# Mutational analysis of a nanobody designed against a *Ferruginibacter* response regulator

The target was a response regulator transcription factor from *Ferruginibacter*.

Target sequence, possibly a single domain: MYNILIVEDEVELSHLYVRLFSLCRYRIKVVSAGKDIHAVITDYQPDVILLDIYLRGEDGRDICKEIKQIHQNIPIILVSTANQLKQMADACGADDYIEKPFDIYNIMNKVARWGKGCEKLKLDSAK

Starting nanobody, numbered sequentially along the chain: QVQLVESGGGLVQAGGSLRLSCAASESISSFVIFGWFRQAPGPEREFVATIFVSDGFTYYRNSVKGRFTISRDNAKNTVYLQMNNMKPEDTAVYYCAALRFPGGPSGRLYQYWGQGTQVTVSS

Predicted complex (target, then binder):
């Protein structure tokens, strides 16, 4: 099972993520804040992190730096409406980035690039 | 062979309304997701709206929330995009897209695409 941690405080987008990644039999955990992020990571053991820059009361870039200090091998993909997202990702040590309102192809492709592809969903239940 | 055919595009004044239709050659219930995308000159194709067939969940680009509504009519094998309070920045070629099976070689979510219909909003 491939574990995706999503740090996102917008409820509607969180529901979309759950639906999208469930098509691929990923395990998904959504948290709305960066507080306790290290405890969450230690317990959940994510294979990839999707991290929104604009969280209520927090900056995802600071969270990204904090995670990379301890968990440098976990890929982090920044998600934001920002126009200069590549520069922001580079500055905080993120491994990749996706613009909002996202191209949902792009988010599935980025997760597949940093982890396992989507093929594992399709077929165990048919037999 | 799956075919998606868009219709309903045209010229509309700012503030006006237009409804796009996407006729599918097979039952809507055989798909997982339908979506609408648009492409203006220059930039890449951008997401507009999606609907999940199983439960009707919808998600919208923020700039169209409250103005556009994606819906479906299973009896007519058609997905709609109702566009209200249109703005000049909505001017684009609009595409319908669909997914039947999740995953694929290139990681592409949408496997089937229509040919597009032009929407032009005059100010």
């Amino acid at each position: 099972m491939y574990n995706i941690l999503i740090v996102e405080d917008e409820v509607e987008l969180s529901h979309l993520y759950v639906r999208l990644f469930s098509l691929c039999r990923y395990r998904i955990k959504v948290v709305s804040a960066g507080k306790d992020i290290h405890a969450v990571i230690t317990d959940y053991q994510p294979d990839v992190i999707l991290l929104d820059i604009y969280l209520r009361g927090e900056d995802g870039r600071d969270i990204c730096k904090e995670i990379k200090q301890i968990h440098q091998n976990i890929p982090i993909i920044l998600v934001s409406t920002a126009n200069q997202l590549k520069q922001m990702a580079d500055a905080c040590g993120a491994d990749d980035y996706i613009e909002k309102p996202f191209d949902i192809y792009n988010i599935m492709n980025k997760v597949a690039r940093w982890g396992k592809g989507c093929e594992k969903l399709k077929l165990d239940s048919a037999k | 062979q799956v075919q998606l055919v868009e219709s309903g595009g045209g010229l509309v004044q700012a503030g006006g309304s237009l409804r796009l239709s996407c006729a599918a050659s097979e039952s809507i219930s055989s798909f997982v997701i339908f979506g609408w995308f648009r492409q203006a000159p220059g930039p890449e194709r951008e997401f507009v709206a999606t609907i999940f067939v199983s439960d009707g969940f919808t998600y919208y680009r923020n700039s169209v929330k409250g103005r556009f509504t994606i819906s479906r009519d299973n009896a007519k094998n058609t997905v709609y995009l109702q566009m209200n309070n249109m703005k000049p920045e909505d001017t684009a070629v609009y595409y319908c897209a669909a997914l039947r099976f999740p995953g694929g070689p290139s990681g592409r979510l949408y496997q089937y695409w229509g040919q597009g219909t032009q929407v032009t909003v005059s100010s």

All structures and binding outcomes described here were computed by a model rather than measured.

## 1. D55E + L99G

In the starting binder, D55 in CDR2 formed a salt bridge with target R19, and L99 in CDR3 grazed target L23. D55E + L99G was predicted to bind more weakly and was discarded. The mutant could not be placed reliably, so the effects of a longer acid and a more flexible loop remained unresolved.

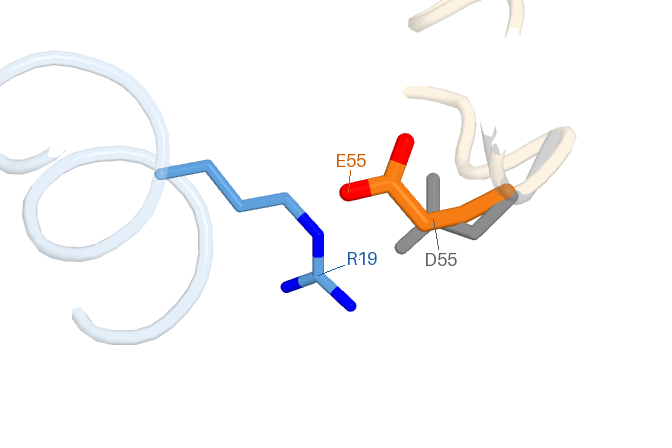
D55E overlaid on the earlier pose, with the old side chain gray, the new one orange and target R19 blue. Here and below, any dashes link polar atoms that lie close in one sampled model; the text counts only contacts that most of the models share.

## 2. V32F + L109F + Q111R

Binder V32 in CDR1 rested on target L23. In CDR3, L109 lay against target I104 and Y105, while Q111 had no stable partner. V32F + L109F + Q111R gave a predicted gain and became the best design so far.

In a shifted pose, F32 still met L23, while F109 reached target L23, C24, M108, C118 and L121. R111 formed a salt bridge with target D103, and both new CDR3 residues made backbone hydrogen bonds to the target's C-terminal tail. The broader hydrophobic contact and new charge pair probably helped.

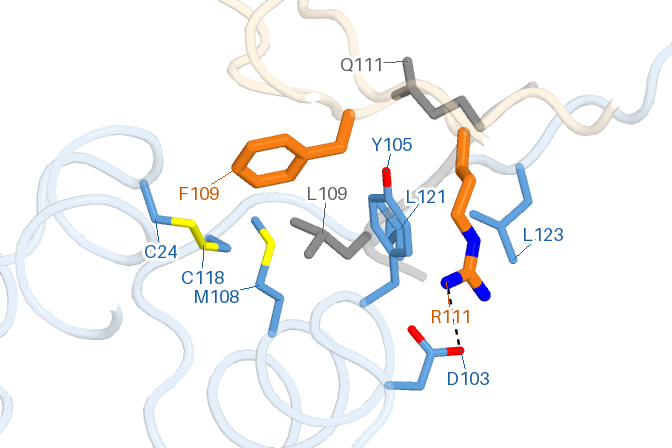
L109F + Q111R, with the old binder overlaid on the new pose, among target C24, D103, Y105, M108, C118, L121 and L123.

## 3. Y59Q + G107R + R111F

Binder Y59 covered target E12, L13 and L16, G107 brushed target E119, and R111 paired with target D103. Y59Q + G107R + R111F was predicted to be severely damaging. No dependable pose emerged, although losing both an aromatic contact and the charge facing D103 offered a plausible explanation.

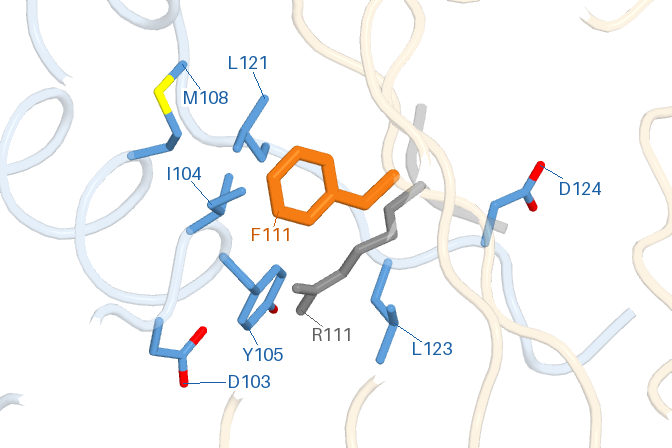
R111F beside target D103, I104, Y105, M108, L121, L123 and D124.

## 4. I33L + F57S + Y112R

Binder I33 touched target L23 and I104, F57 lay across target H15, L16 and R19, and Y112 met target D124. A large predicted loss followed I33L + F57S + Y112R. The pose was uncertain. Serine could hardly cover the helix as phenylalanine had, but its effect was not isolated.

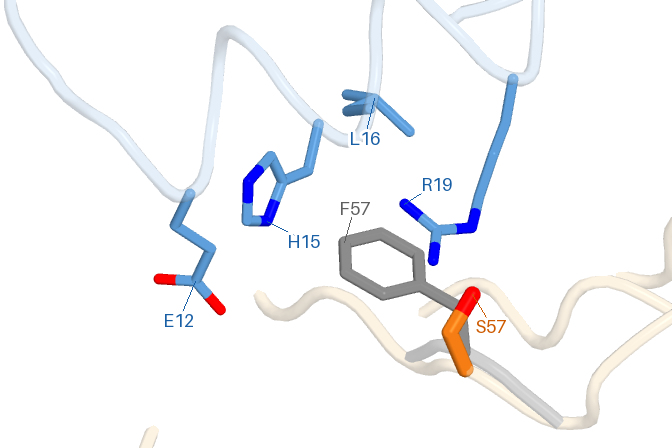
F57S overlaid on the earlier pose, with target E12, H15, L16 and R19.

## 5. D55L + F57W + Y112G

D55L + F57W + Y112G replaced two binder residues that engaged target R19, along with the tyrosine touching target D124. It was computed to be highly unfavorable, and its placement was unreliable. Leucine could not keep the salt bridge, tryptophan may have crowded the helix, and glycine may have loosened CDR3.

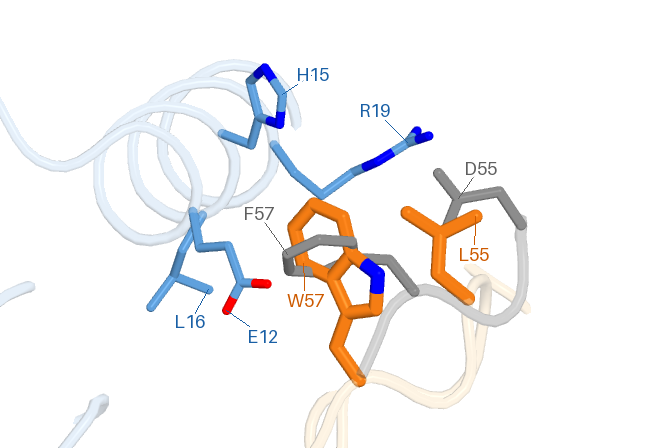
F57W + D55L near target E12, H15, L16 and R19.

## 6. F32V

F32V restored the binder's original valine where phenylalanine had leaned on target L23. The predicted effect was positive, making this the best design so far. Valine kept the L23 contact, and binder T50 now reached target I104. The ring thus seemed a burden, suggesting that the earlier gain had come from L109F, Q111R or both.

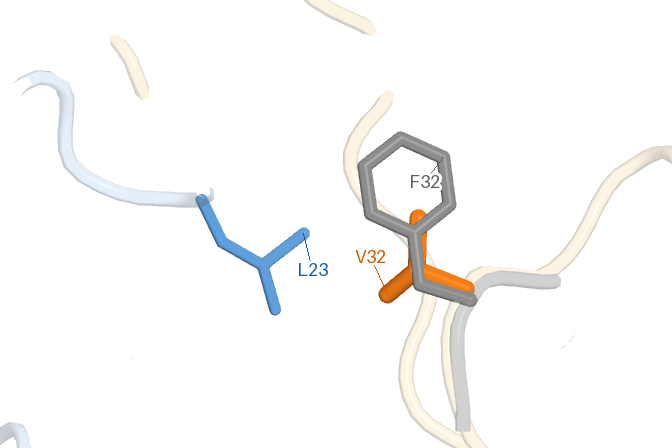
F32V next to target L23.

## 7. F109Y + R111K

Binder F109 sat against target L23 and L121, while R111 paired with target D103 and touched Y105 and L123. F109Y + R111K was predicted to bind more tightly, and both mutations were carried forward.

The pose moved, placing Y109 against target M108 and C118 through K120, with a hydrogen bond to target N109 and backbone bonds to E119 and L121. K111 preserved the D103 salt bridge despite lying near the like-charged target K120. Target Y105 gained hydrogen bonds to binder T50 and the F34 backbone. The added hydroxyl may have favored this arrangement, although lysine could also have contributed.

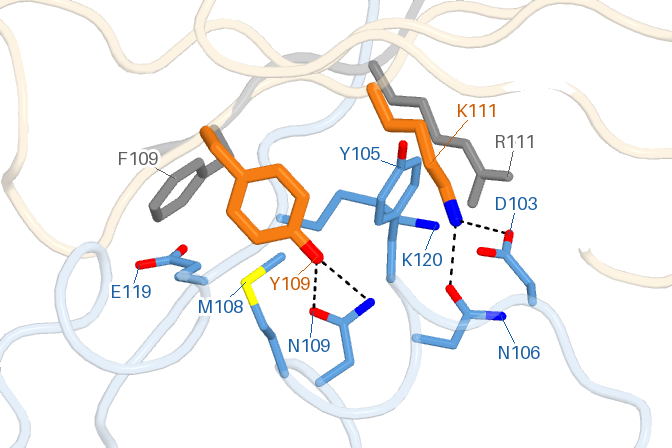
F109Y + R111K among target D103, Y105, N106, M108, N109, E119 and K120.

## 8. F57Q + F101Y + G107P

Binder F57 covered target H15, L16 and R19, F101 touched target L23, and G107 made backbone hydrogen bonds with target L23 and E119. For F57Q + F101Y + G107P, the predicted effect was strongly negative. No trustworthy pose was obtained. Possible causes included the lost ring at position 57 and proline's inability to donate a backbone hydrogen bond.

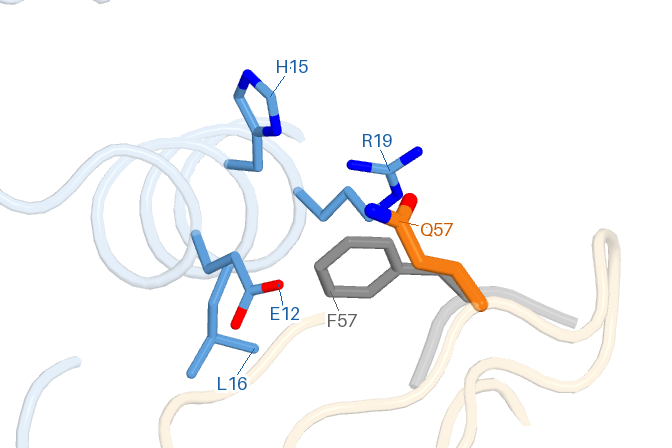
F57Q overlaid on the earlier pose, facing target E12, H15, L16 and R19.

## 9. Y109F

Y109F removed only the hydroxyl of the binder tyrosine that bonded to target N109. The result was a predicted loss. The ring moved toward target L23, L121 and L123, and target Y105 lost its hydrogen bonds to binder F34, G35 and T50. This single mutation suggested that the hydroxyl helped position the wider interface.

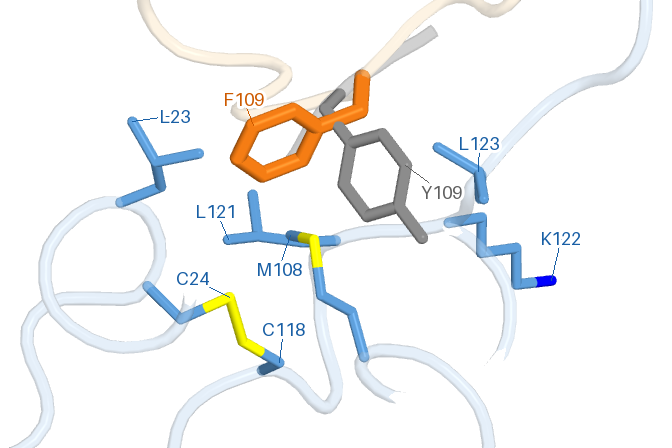
Y109F with target L23, C24, M108, C118, L121, K122 and L123.

## 10. Y59R + Y109R + Y110A

Binder Y59 lay on the target's first helix and bonded to its E10, Y109 bonded to target N109, and Y110 lined target L121 through L123. Y59R + Y109R + Y110A was predicted to bind far more weakly. The mutant had no reliable pose, perhaps because so much aromatic surface had been removed at once.

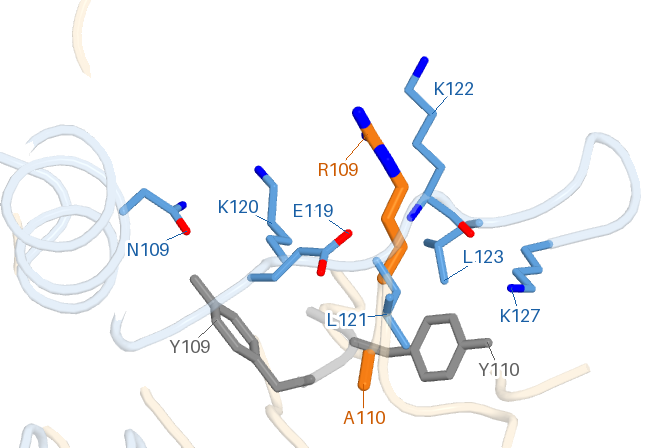
Y109R + Y110A overlaid on the earlier pose, with target N109, E119 through L123, and K127.

## 11. A97W

Binder A97, at the base of CDR3, made only glancing contact with target Y105. A97W was computed to be strongly unfavorable. Tryptophan did press against Y105, but the pose shifted and Y105 lost its interactions with binder I33, F34 and G35. The bulky ring probably displaced the target tyrosine from its niche.

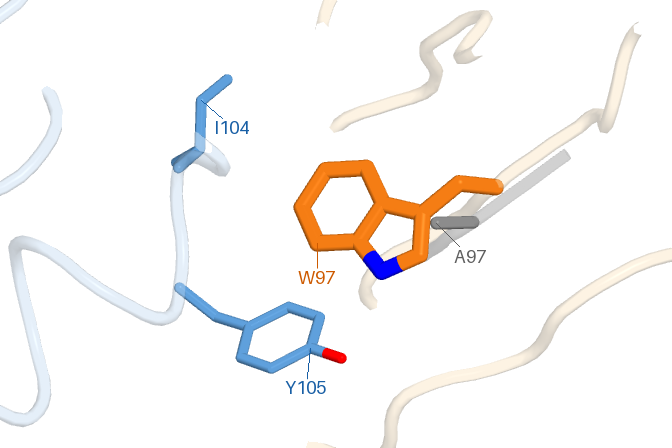
A97W beside target I104 and Y105.

## 12. Y109V + Y110E + Y112M

Together, binder Y109, Y110 and Y112 lined the target's tail from C118 to L123. Y109V + Y110E + Y112M produced a large predicted loss. None of the replacements held a lasting contact in the altered pose, and the backbone bonds to target Y105 disappeared. The tail apparently suited broad aromatic side chains better than this combination.

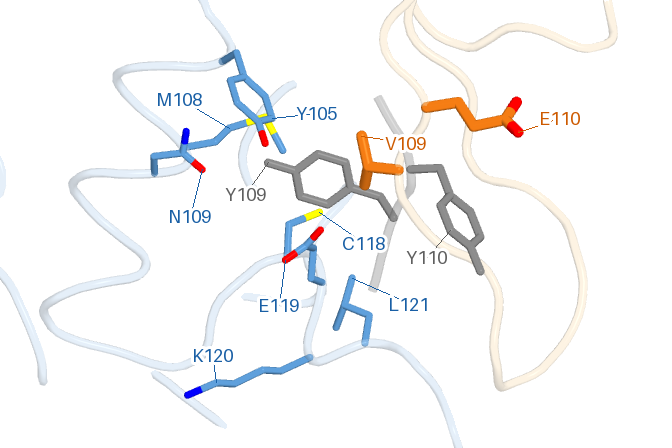
Y109V + Y110E with target Y105, M108, N109 and C118 through L121.

## 13. L99V + S106G + Y109I

Binder L99 touched target Y105, S106 skimmed target L23 and R25, and Y109 linked target M108 and N109 with the tail. L99V + S106G + Y109I was predicted to be very damaging. V99 lost its contact, G106 remained peripheral, and I109 engaged only target L121 and the K122 backbone. The shorter, branched side chains at 99 and 109 may have lacked the necessary reach.

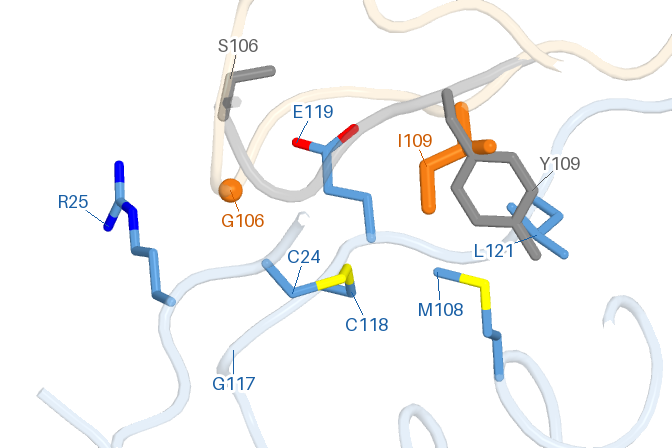
Y109I + S106G near target C24, R25, M108, G117, C118, E119 and L121.

## 14. P102D

Binder P102 in CDR3 only brushed target L121. The predicted effect of P102D was negative. Aspartate found no steady partner, and in the shifted pose target Y105 lost its hydrogen bonds to binder F34, G35 and T50. Direct contacts explained little here; proline may instead have maintained the loop's shape.

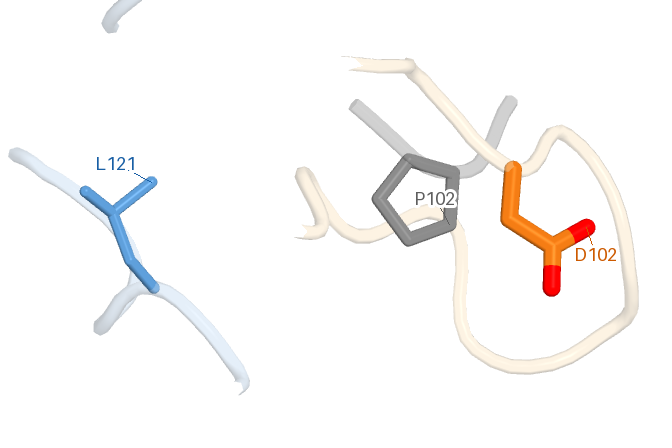
P102D near target L121.

## 15. T50M + F101I

Binder T50 in CDR2 touched and hydrogen-bonded to target Y105, while F101 rested on target L23. T50M + F101I was computed to be unfavorable. I101 retained the L23 contact, but the pose changed and M50 met target L16 and I104 instead. Loss of the threonine hydroxyl was a plausible cause, though neither mutation was tested alone.

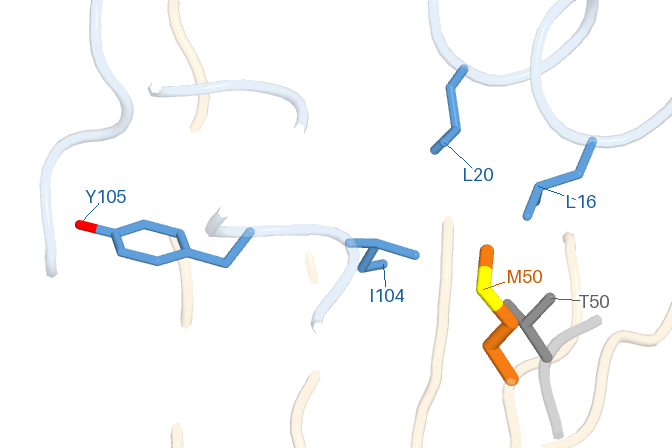
T50M among target L16, L20, I104 and Y105.

## 16. V32F

V32F enlarged the binder valine that contacted target L23, this time as a lone mutation. The mutant was predicted to bind much more weakly. Phenylalanine still touched only L23, while binder I33, F34 and G35 lost their hold on target Y105. Consistent with mutant 6, extra bulk here seemed to disturb the seating of CDR1.

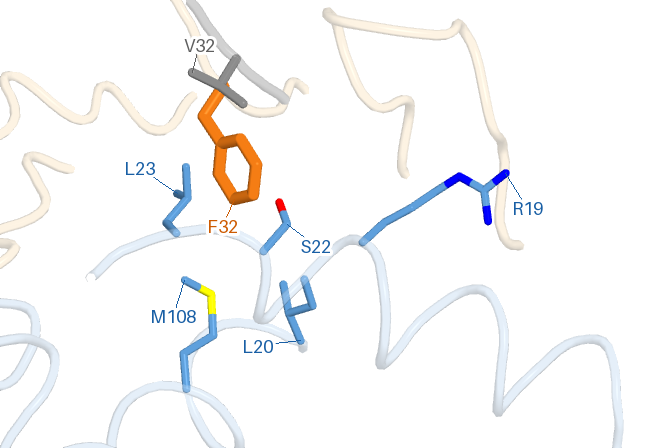
V32F with target R19, L20, S22, L23 and M108.

## 17. Y109F + Y110V

Binder Y109 bonded to target N109, and Y110 lay along target L121 through L123. A large predicted loss accompanied Y109F + Y110V. F109 settled against target L23, M108 and L121, while V110 made no persistent contact. The loss exceeded that of Y109F alone, suggesting that Y110 contributed in its own right.

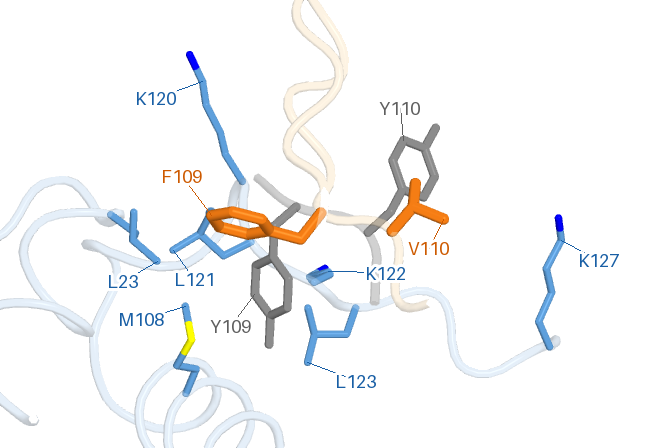
Y109F + Y110V beside target L23, M108, K120 through L123, and K127.

## 18. Y109F + Y110P

Y109F + Y110P replaced the same binder tyrosines, which engaged target N109 and the tail. It was predicted to be damaging, though less so than the valine version. F109 touched only target L121, P110 grazed target D124, and binder F34 and T50 lost their bonds to target Y105. A looser hold on the tail probably contributed, but the contacts did not explain why proline fared better than valine.

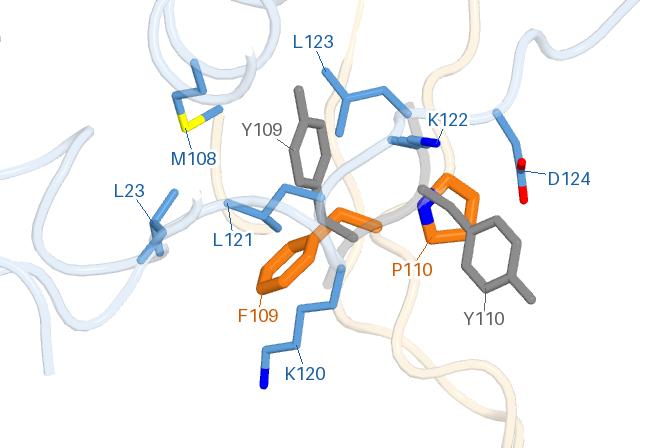
Y109F + Y110P with target L23, M108 and K120 through D124.

## The final design and the target's preferences

Mutant 7 was the best design overall, differing from the start by L109Y + Q111K. It was predicted to bind far more tightly than the starting nanobody, with moderate confidence in the modelled interface.

Final sequence: QVQLVESGGGLVQAGGSLRLSCAASESISSFVIFGWFRQAPGPEREFVATIFVSDGFTYYRNSVKGRFTISRDNAKNTVYLQMNNMKPEDTAVYYCAALRFPGGPSGRYYKYWGQGTQVTVSS

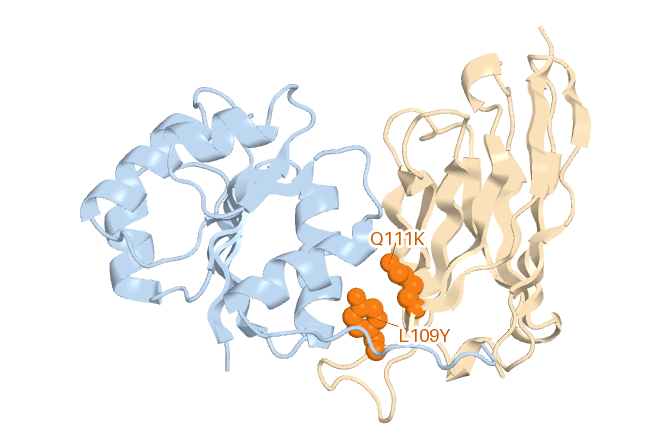
The final complex, with the target pale blue, the binder pale orange and side chains that differ from the start as orange spheres.

The predictions most clearly favored tyrosine at binder position 109, with its ring against target M108 and the tail and its hydroxyl available to target N109. They also favored room for target Y105 beside the binder's F34 and G35 backbone, whose hydrogen bonds to it were repeatedly lost in poorer mutants. Single mutations supported keeping binder V32 and A97 small and retaining P102.

Other preferences rested on combined mutations and were less certain. They pointed to a positive side chain at binder 111 facing target D103, an aromatic at 110 along the tail, and a small hydroxyl-bearing residue at 50 beside target Y105. Against the target's first helix, they supported aromatic F57 and Y59 and an aspartate at 55 opposite target R19. Binder F52 also covered this helix but was never varied.

The predictions argued against bulky rings at binder positions 32 and 97, removal of the hydroxyl at 109, and replacement of several interface aromatics at once.